Changes to a minibinder against a bacterial nickel-responsive regulator

The target is a putative nickel-responsive regulator from bacteria, or possibly one domain of it. Its binding site lies mainly on beta strands, with neighboring loops at the margins.

Target sequence: MSDLVRLSLSIERPLYEQLERLAAHGEFANRSEFVRGMIRDRLVHEAWQGDGEALATITLVYDHHQSQLTERLVELQHSHHSAVLAATHVHLDEHLCAEMIMVRGAPGEIRHLADHMRQQKGVHHLALSMTHSRPLDPASARSGRRSRAVRHRKHRH

Starting binder, a 70-residue minibinder with five strands: EIRISQRAYEEGDYIYLEAILERIDEDGNKYRLEVTLRHKRGTNDFRLTKREYDKDGNLVDYEVQEIRVR

The two are predicted to dock like this:
Amino acid sequence: MSDLVRLSLSIERPLYEQLERLAAHGEFANRSEFVRGMIRDRLVHEAWQGDGEALATITLVYDHHQSQLTERLVELQHSHHSAVLAATHVHLDEHLCAEMIMVRGAPGEIRHLADHMRQQKGVHHLALSMTHSRPLDPASARSGRRSRAVRHRKHRH
Amino acid sequence: EIRISQRAYEEGDYIYLEAILERIDEDGNKYRLEVTLRHKRGTNDFRLTKREYDKDGNLVDYEVQEIRVR
């Protein structure tokens, strides 16, 4: 059983107004839940920072008839230091494929790979979905390990 | 360590591509990222959903992108 603790904060009025706006527009219904969400988000970021690596998916929609596109995408994956863990794809129609590429690596390396893939002719859209991470700060790192439990939830439509 | 679950499936007019990535730390805690791409057949419409969970199973990040390709 976790106890709730009350705390009192002083913040500048302009910042307070932004807090209220964000809390009203997010999935969190009230100010306390929004703040707790921010704290949890920071803790997740620190848990991932412990290894200096993030996990991500690179999701792309592309024209699989575009000349040499598949070959260029493979070459980009091999020429970057990020480790591709898995990929899955589906043919959508005669011209379009969707592909999800699962990667691990330093956040900057993952972003660099995604940016290069996005630039290839025939890639109609690319989205990068990465675990929350921040630039490394060697001075603050105790090689943090964090206790974390993941709630599994089946997603259906 | 790192666990990956991935699948592609269809329900009704929609095509789904899902990935679940978990990191398991040395204490056995699980950190999870879920990403789903949904496509409506016969359209250029896609929806990308990201869900990230902390070790206690709380949702800590949720993003939805509505995507239209040409």

All structures and effects described here were computed, and none was measured by experiment.

At the start, the binder's Leu17, Ala19, Leu21 and Val35 covered a largely nonpolar patch around the target's Leu55, Met100 and Met102. Each step was made on the best design so far and compared with it.

The first step combined Tyr16Gln and Leu37Thr in the binder. Tyr16, on strand 2, had no steady contact, while Leu37, on strand 3, lay against the target's Thr59. The predicted effect was negative, and no reliable binding arrangement emerged. The shorter threonine may have covered Thr59 less well, but either change could have been responsible.

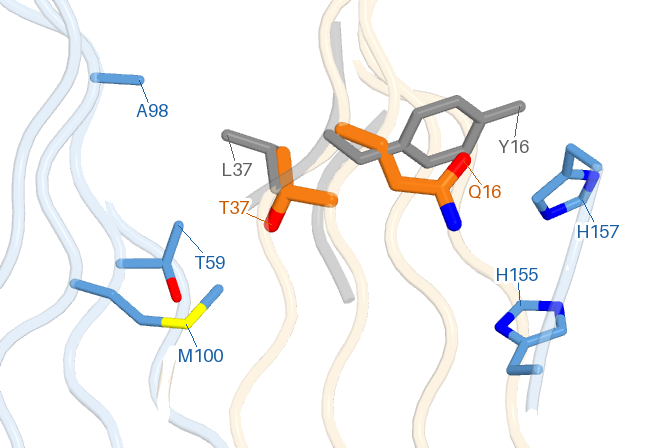
Leu37Thr and Tyr16Gln overlaid on the earlier pose near the target's Thr59, Ala98 and Met100, with old side chains gray, new ones orange and target residues blue. Only one of the repeated predictions is pictured each time, with dashes for its possible hydrogen bonds; a bond that most other predictions lack is treated as absent in the text.

Next came Gly57Arg and Gln65Trp. The binder's Gly57 sat in a loop without lasting target contact, and Gln65, on strand 5, grazed the target's His125 and Ala127. The modelled interface deteriorated, leaving the binder's placement uncertain. The loop may have needed glycine's flexibility, or tryptophan may have been too bulky.

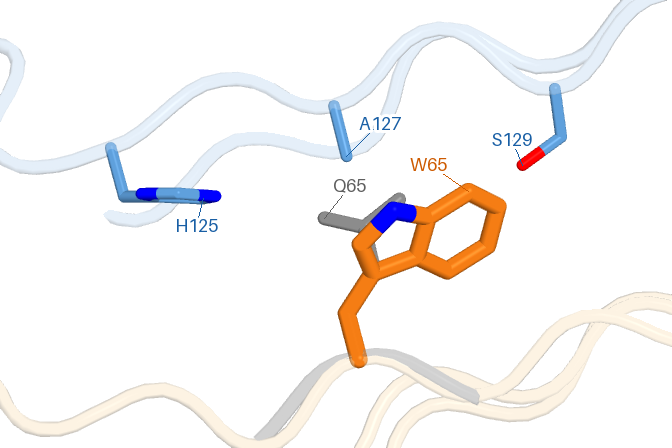
Gln65Trp overlaid on the earlier pose beside the target's His125, Ala127 and Ser129.

Leu48His altered a strand 4 residue of the binder that rested on the target's Thr59. This was expected to enhance affinity, and the variant became the best design so far. Histidine kept the Thr59 contact and also reached the target's Ala127. The binder shifted, bringing its Arg23 against the target's Leu55 and its Gln65 into a hydrogen bond with the target's His125. A flat, polar ring probably suited the mixed hydroxyl and methyl surface here, though the shift may also have contributed.

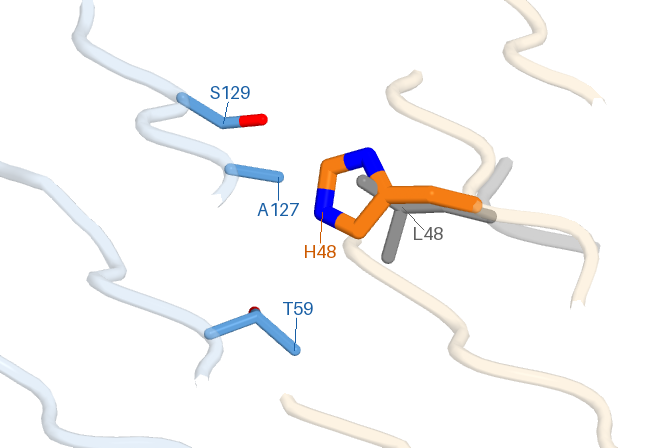
Leu48His with the target's Thr59, Ala127 and Ser129.

With His48 in place, the following step paired Arg23Trp with Glu52Phe. The binder's Arg23, on strand 2, hydrogen-bonded to the backbone of the target's Glu53 and leaned on Leu55. Glu52, on strand 4, touched the target's Thr131 and hydrogen-bonded to the backbones and side chains of His132 and Ser133. The predicted effect was strongly negative, with no dependable pose. Both changes replaced hydrogen-bonding charged groups with large rings, and this step alone could not separate their effects.

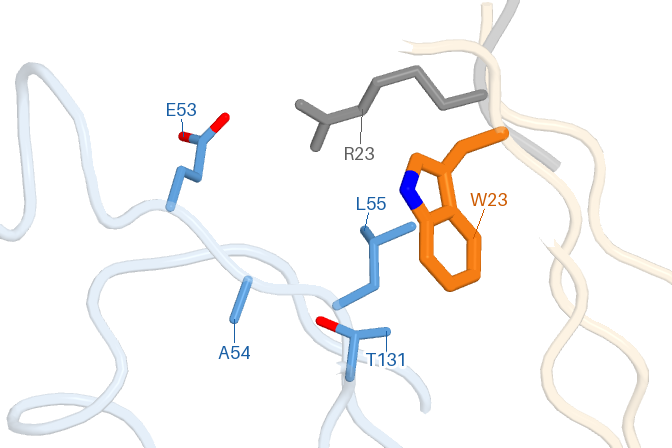
Arg23Trp among the target's Glu53, Ala54, Leu55 and Thr131.

His39Arg changed a strand 3 residue of the binder that lay on the target's Leu92. It was expected to hurt, and the complex could not be modelled with confidence. A compact ring may have fitted against that leucine better than a long, charged chain.

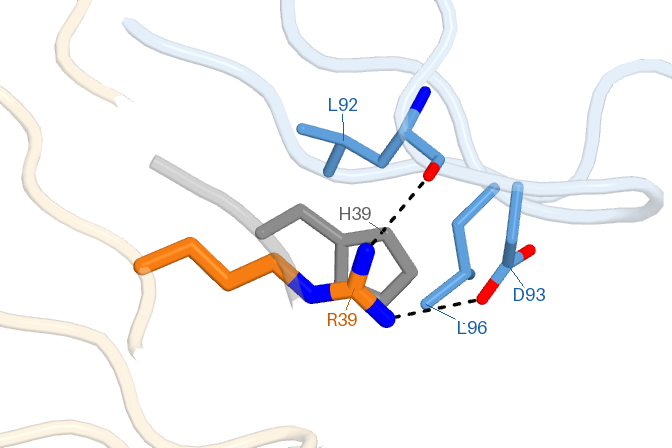
His39Arg near the target's Leu92, Asp93 and Leu96.

Glu18Ile and Asp61Glu were then tried together. The binder's Glu18, on strand 2, only brushed the target's Met100, and Asp61, on strand 5, was similarly marginal at His132. The modelled interface deteriorated sharply, and the binder found no convincing position. Such faint original contacts did not explain the loss.

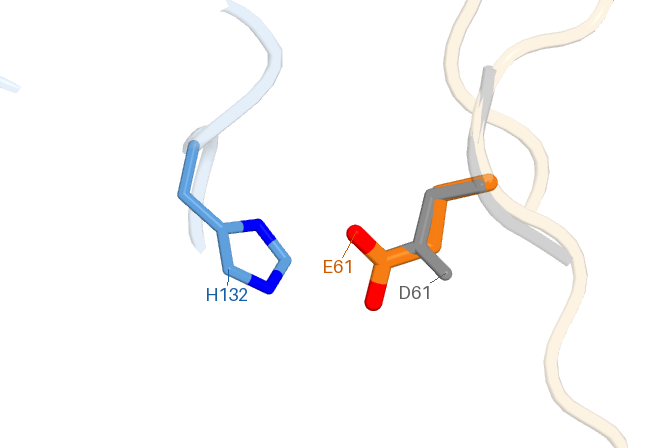
Asp61Glu overlaid on the earlier pose near the target's His132.

The next step made Arg23Trp by itself, replacing the binder arginine that met the target's Glu53 backbone and Leu55. This was expected to reduce affinity greatly, and no trustworthy pose resulted. The change was therefore enough to do such damage without Glu52Phe. Tryptophan's rigid ring probably could not reproduce arginine's reach to the backbone.

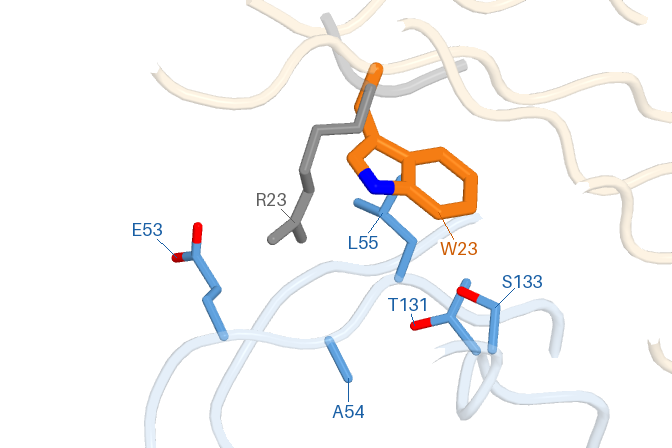
Arg23Trp overlaid on the earlier pose by the target's Glu53, Ala54 and Leu55.

Another step joined Ile2Val with Glu52Phe. The binder's Ile2, on strand 1, contacted the target's Leu55, Leu85 and Arg104, while Glu52 touched Thr131 and made its hydrogen bonds to His132 and Ser133. The modelled interface improved greatly, making this the best design so far. Val2 retained only Leu55, and Phe52 lay against Thr131 and His132. The binder moved again, giving up the contact of its Arg23 with Leu55 and the bond from its Gln65 to His125.

Glutamate's hydrogen bonds thus appeared dispensable. Burying a ring against the target's loop may have been worth more than polar bonds that compete with water, and the smaller valine may have let the binder settle differently. Neither change was tested alone, so the gain belonged to the pair.

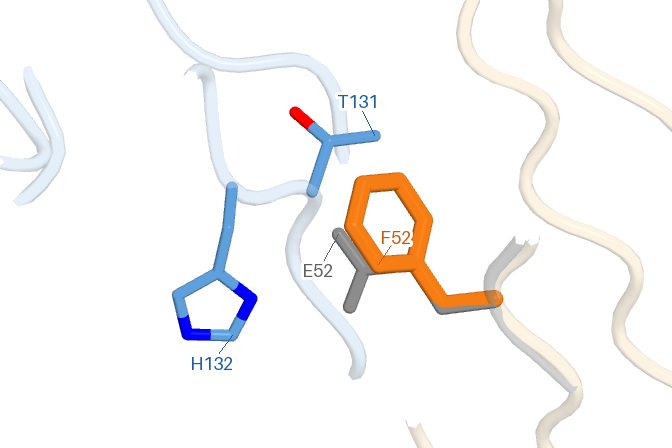
Glu52Phe with the target's Thr131 and His132, the old binder overlaid on the new pose.

On the design carrying Val2, His48 and Phe52, Arg23Trp was made again. The binder's Arg23 now held only its hydrogen bond to the target's Glu53 backbone. The predicted effect was severely negative, and the binding arrangement became uncertain. Since the Leu55 contact had already gone, this pointed toward the hydrogen bond or tryptophan's bulk.

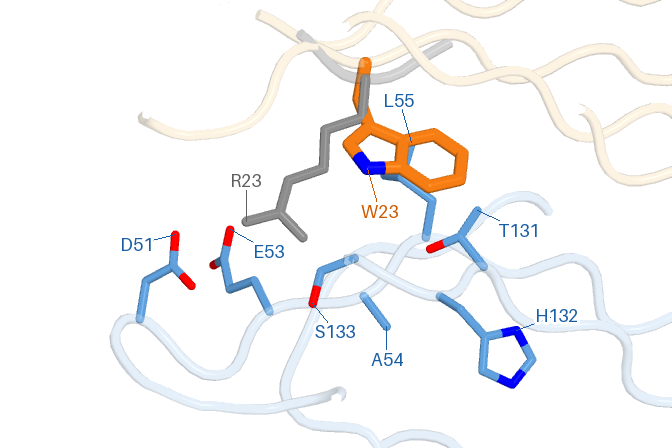
Arg23Trp overlaid on the earlier pose near the target's Asp51, Glu53 and Leu55.

Leu37Tyr returned to the binder leucine resting on the target's Thr59. The change was expected to hurt. Tyrosine touched both Thr59 and Val61, but the binder's Val69 lost the target's Val61, and its Ala19 lost Met100. The larger ring seemed to gain contact at its neighbors' expense. Together with the earlier, less conclusive threonine variant, this suggested that a medium-sized nonpolar side chain fitted best.

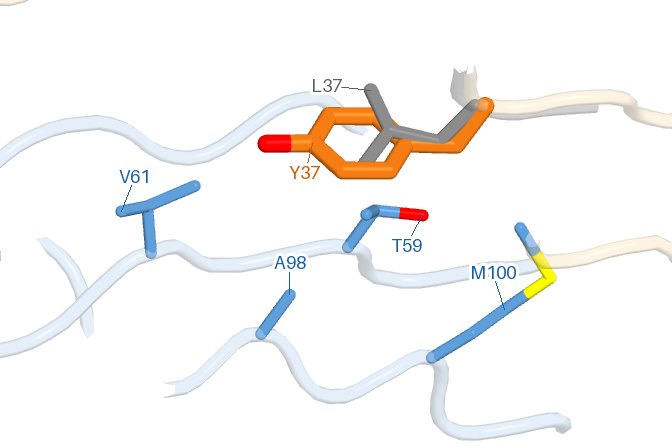
Leu37Tyr with the target's Thr59, Val61, Ala98 and Met100, the old binder overlaid on the new pose.

Ala8Ile was then combined with His39Arg. The binder's Ala8, on strand 1, lightly touched the target's Thr88 and Val90, and His39 still lay on Leu92. The modelled interface deteriorated. Ile8 packed against Thr88 and Val90, while Arg39 kept Leu92, hydrogen-bonded to its backbone and formed a salt bridge with the target's Asp93.

The pose shifted as well. The binder's Gln65 regained its bond to the target's His125, but its Gln6 lost a hydrogen bond to the Ala87 backbone and its Ile15 left Leu92. Attractive local contacts may have been outweighed by a poorer overall fit. Arg39 had also been unfavorable alone on an earlier design, so the effect of Ile8 remained unclear.

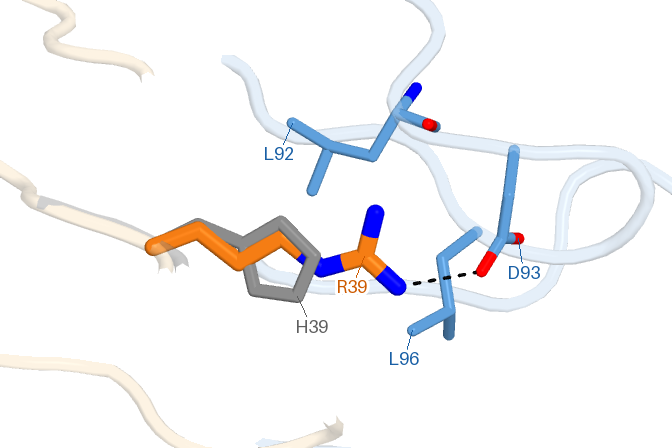
His39Arg with the target's Leu92, Asp93 and Leu96, the old binder overlaid on the new pose.

The next pair was Asn29Asp and Glu66Asp. The binder's Asn29, on strand 3, had no stable contact, and Glu66, on strand 5, just reached the target's Lys154. These changes were expected to reduce affinity substantially. Neither aspartate engaged the target steadily. Aspartate generally favors strands poorly, but the contacts did not account for so large an effect.

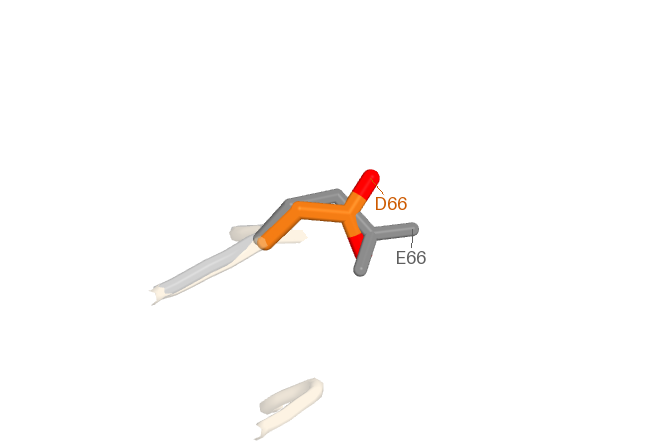
Glu66Asp, the old binder overlaid on the new pose, with no target residue near enough to draw.

Arg23Ala put a small side chain in place of the binder arginine bonded to the target's Glu53 backbone. The modelled interface deteriorated badly, with no credible pose. Bulk could not explain this result. With both alanine and tryptophan unfavorable, the likelier explanation was a need for arginine's long reach and hydrogen-bond donors.

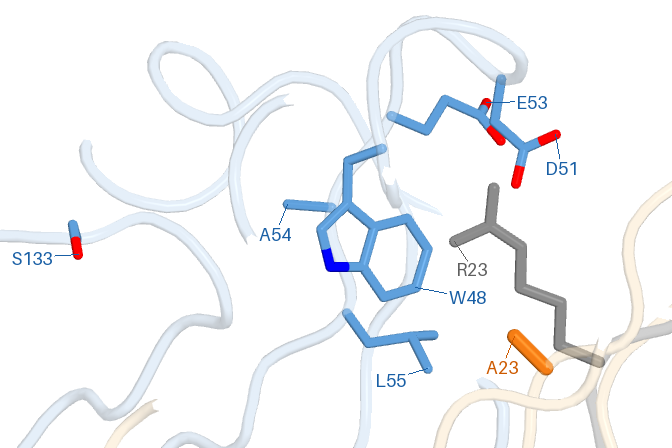
Arg23Ala near the target's Trp48, Asp51, Glu53 and Leu55.

Glu63Phe altered a strand 5 position of the binder with no consistent target contact. It was expected to hurt considerably. Phenylalanine found no steady partner either, but the binder shifted and its His48 lost a hydrogen bond to the target's Thr59, which was present in the best design so far. The harm was probably indirect, through the way the binder sat.

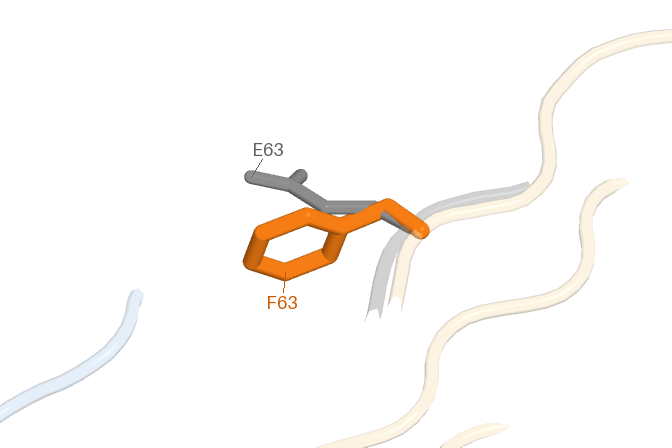
Glu63Phe, the old binder overlaid on the new pose, with no target residue within drawing range.

Leu33Asn replaced the binder's strand 3 leucine that rested against the target's Thr131. The predicted effect was strongly negative, and the binder could not be placed reliably. Together with Phe52, leucine probably gave Thr131 a nonpolar cover that a polar amide could not supply.

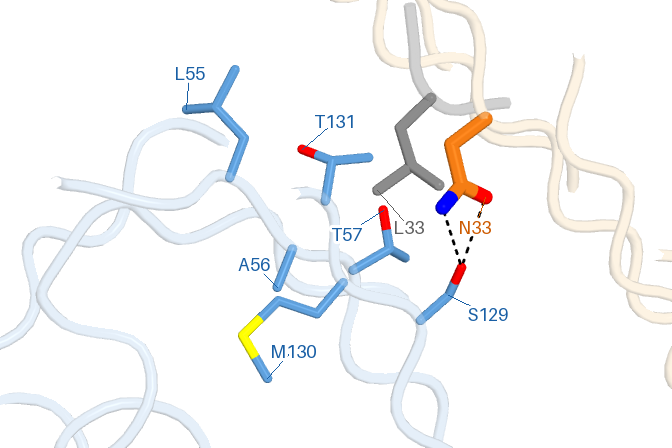
Leu33Asn among the target's Leu55, Thr57, Ser129 and Thr131.

Glu22Asp shortened a strand 2 side chain of the binder that made only glancing contact with the target's Leu55. A large reduction in affinity was predicted, with no well-defined pose. The contact offered little explanation, although aspartate might have unsettled the strand between Leu21 and Arg23.

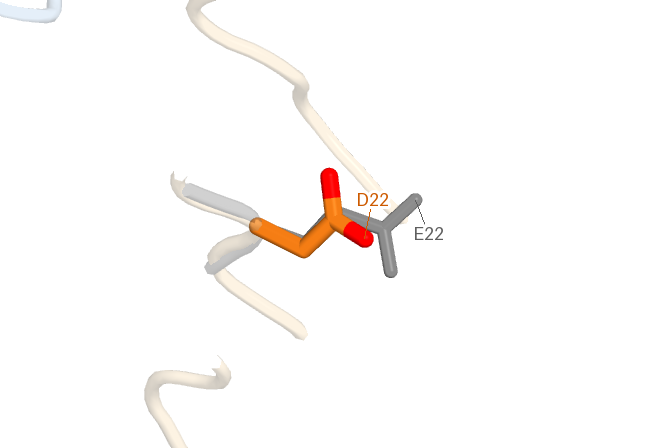
Glu22Asp overlaid on the earlier pose, with no target residue close enough to show.

Val64Ala trimmed a strand 5 residue of the binder that had no persistent target contact. The modelled interface deteriorated markedly. Alanine made no steady contact either, so the interface did not explain the outcome. Valine's stronger preference for strands may have supported the binder's fold.

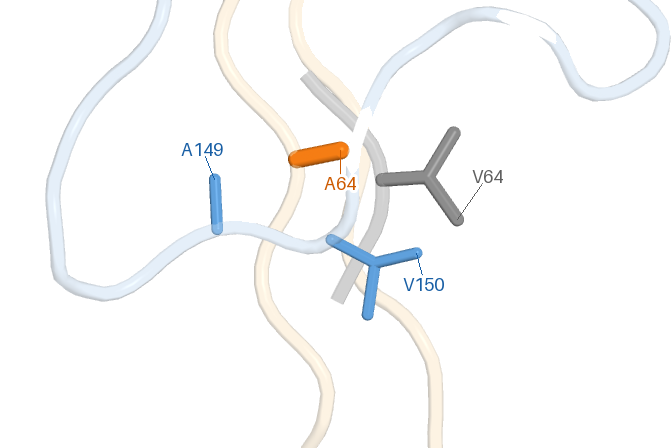
Val64Ala with the target's Ala149 and Val150.

The best design overall carried Ile2Val, Leu48His and Glu52Phe. Its modelled interface was confident and greatly improved over the start.

Final binder sequence: EVRISQRAYEEGDYIYLEAILERIDEDGNKYRLEVTLRHKRGTNDFRHTKRFYDKDGNLVDYEVQEIRVR

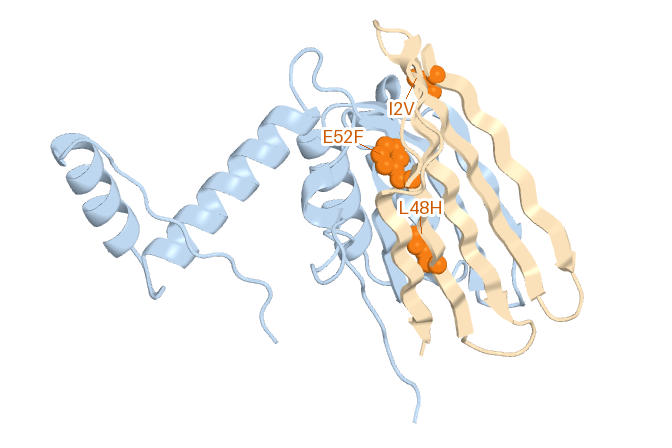
The whole final complex, with the target pale blue, the binder pale orange and the side chains that differ from the start as orange spheres.

For this target, the predictions favored a broad nonpolar face secured by selected hydrogen bonds. The binder's Leu17, Ala19, Leu21 and Val35 covered the region around the target's Met100 and Met102, and Ile15 and Phe46 met Leu92, although these positions were never varied. Among the binder positions tested, the preferences were leucine at 33 against Thr131, leucine at 37 against Thr59, and histidine at 39 against Leu92. Histidine at 48 offered both packing and a hydrogen bond to Thr59, and arginine at 23 reached the Glu53 backbone. Phenylalanine at 52, against Thr131 and His132, was favored in combination with valine at 2.

The predictions argued against replacing the binder's Arg23, making position 33 polar, enlarging position 37 or putting arginine at 39, even where it could form a salt bridge. They also favored leaving Glu22, Glu63 and Val64 alone, despite their having little or no contact with the target.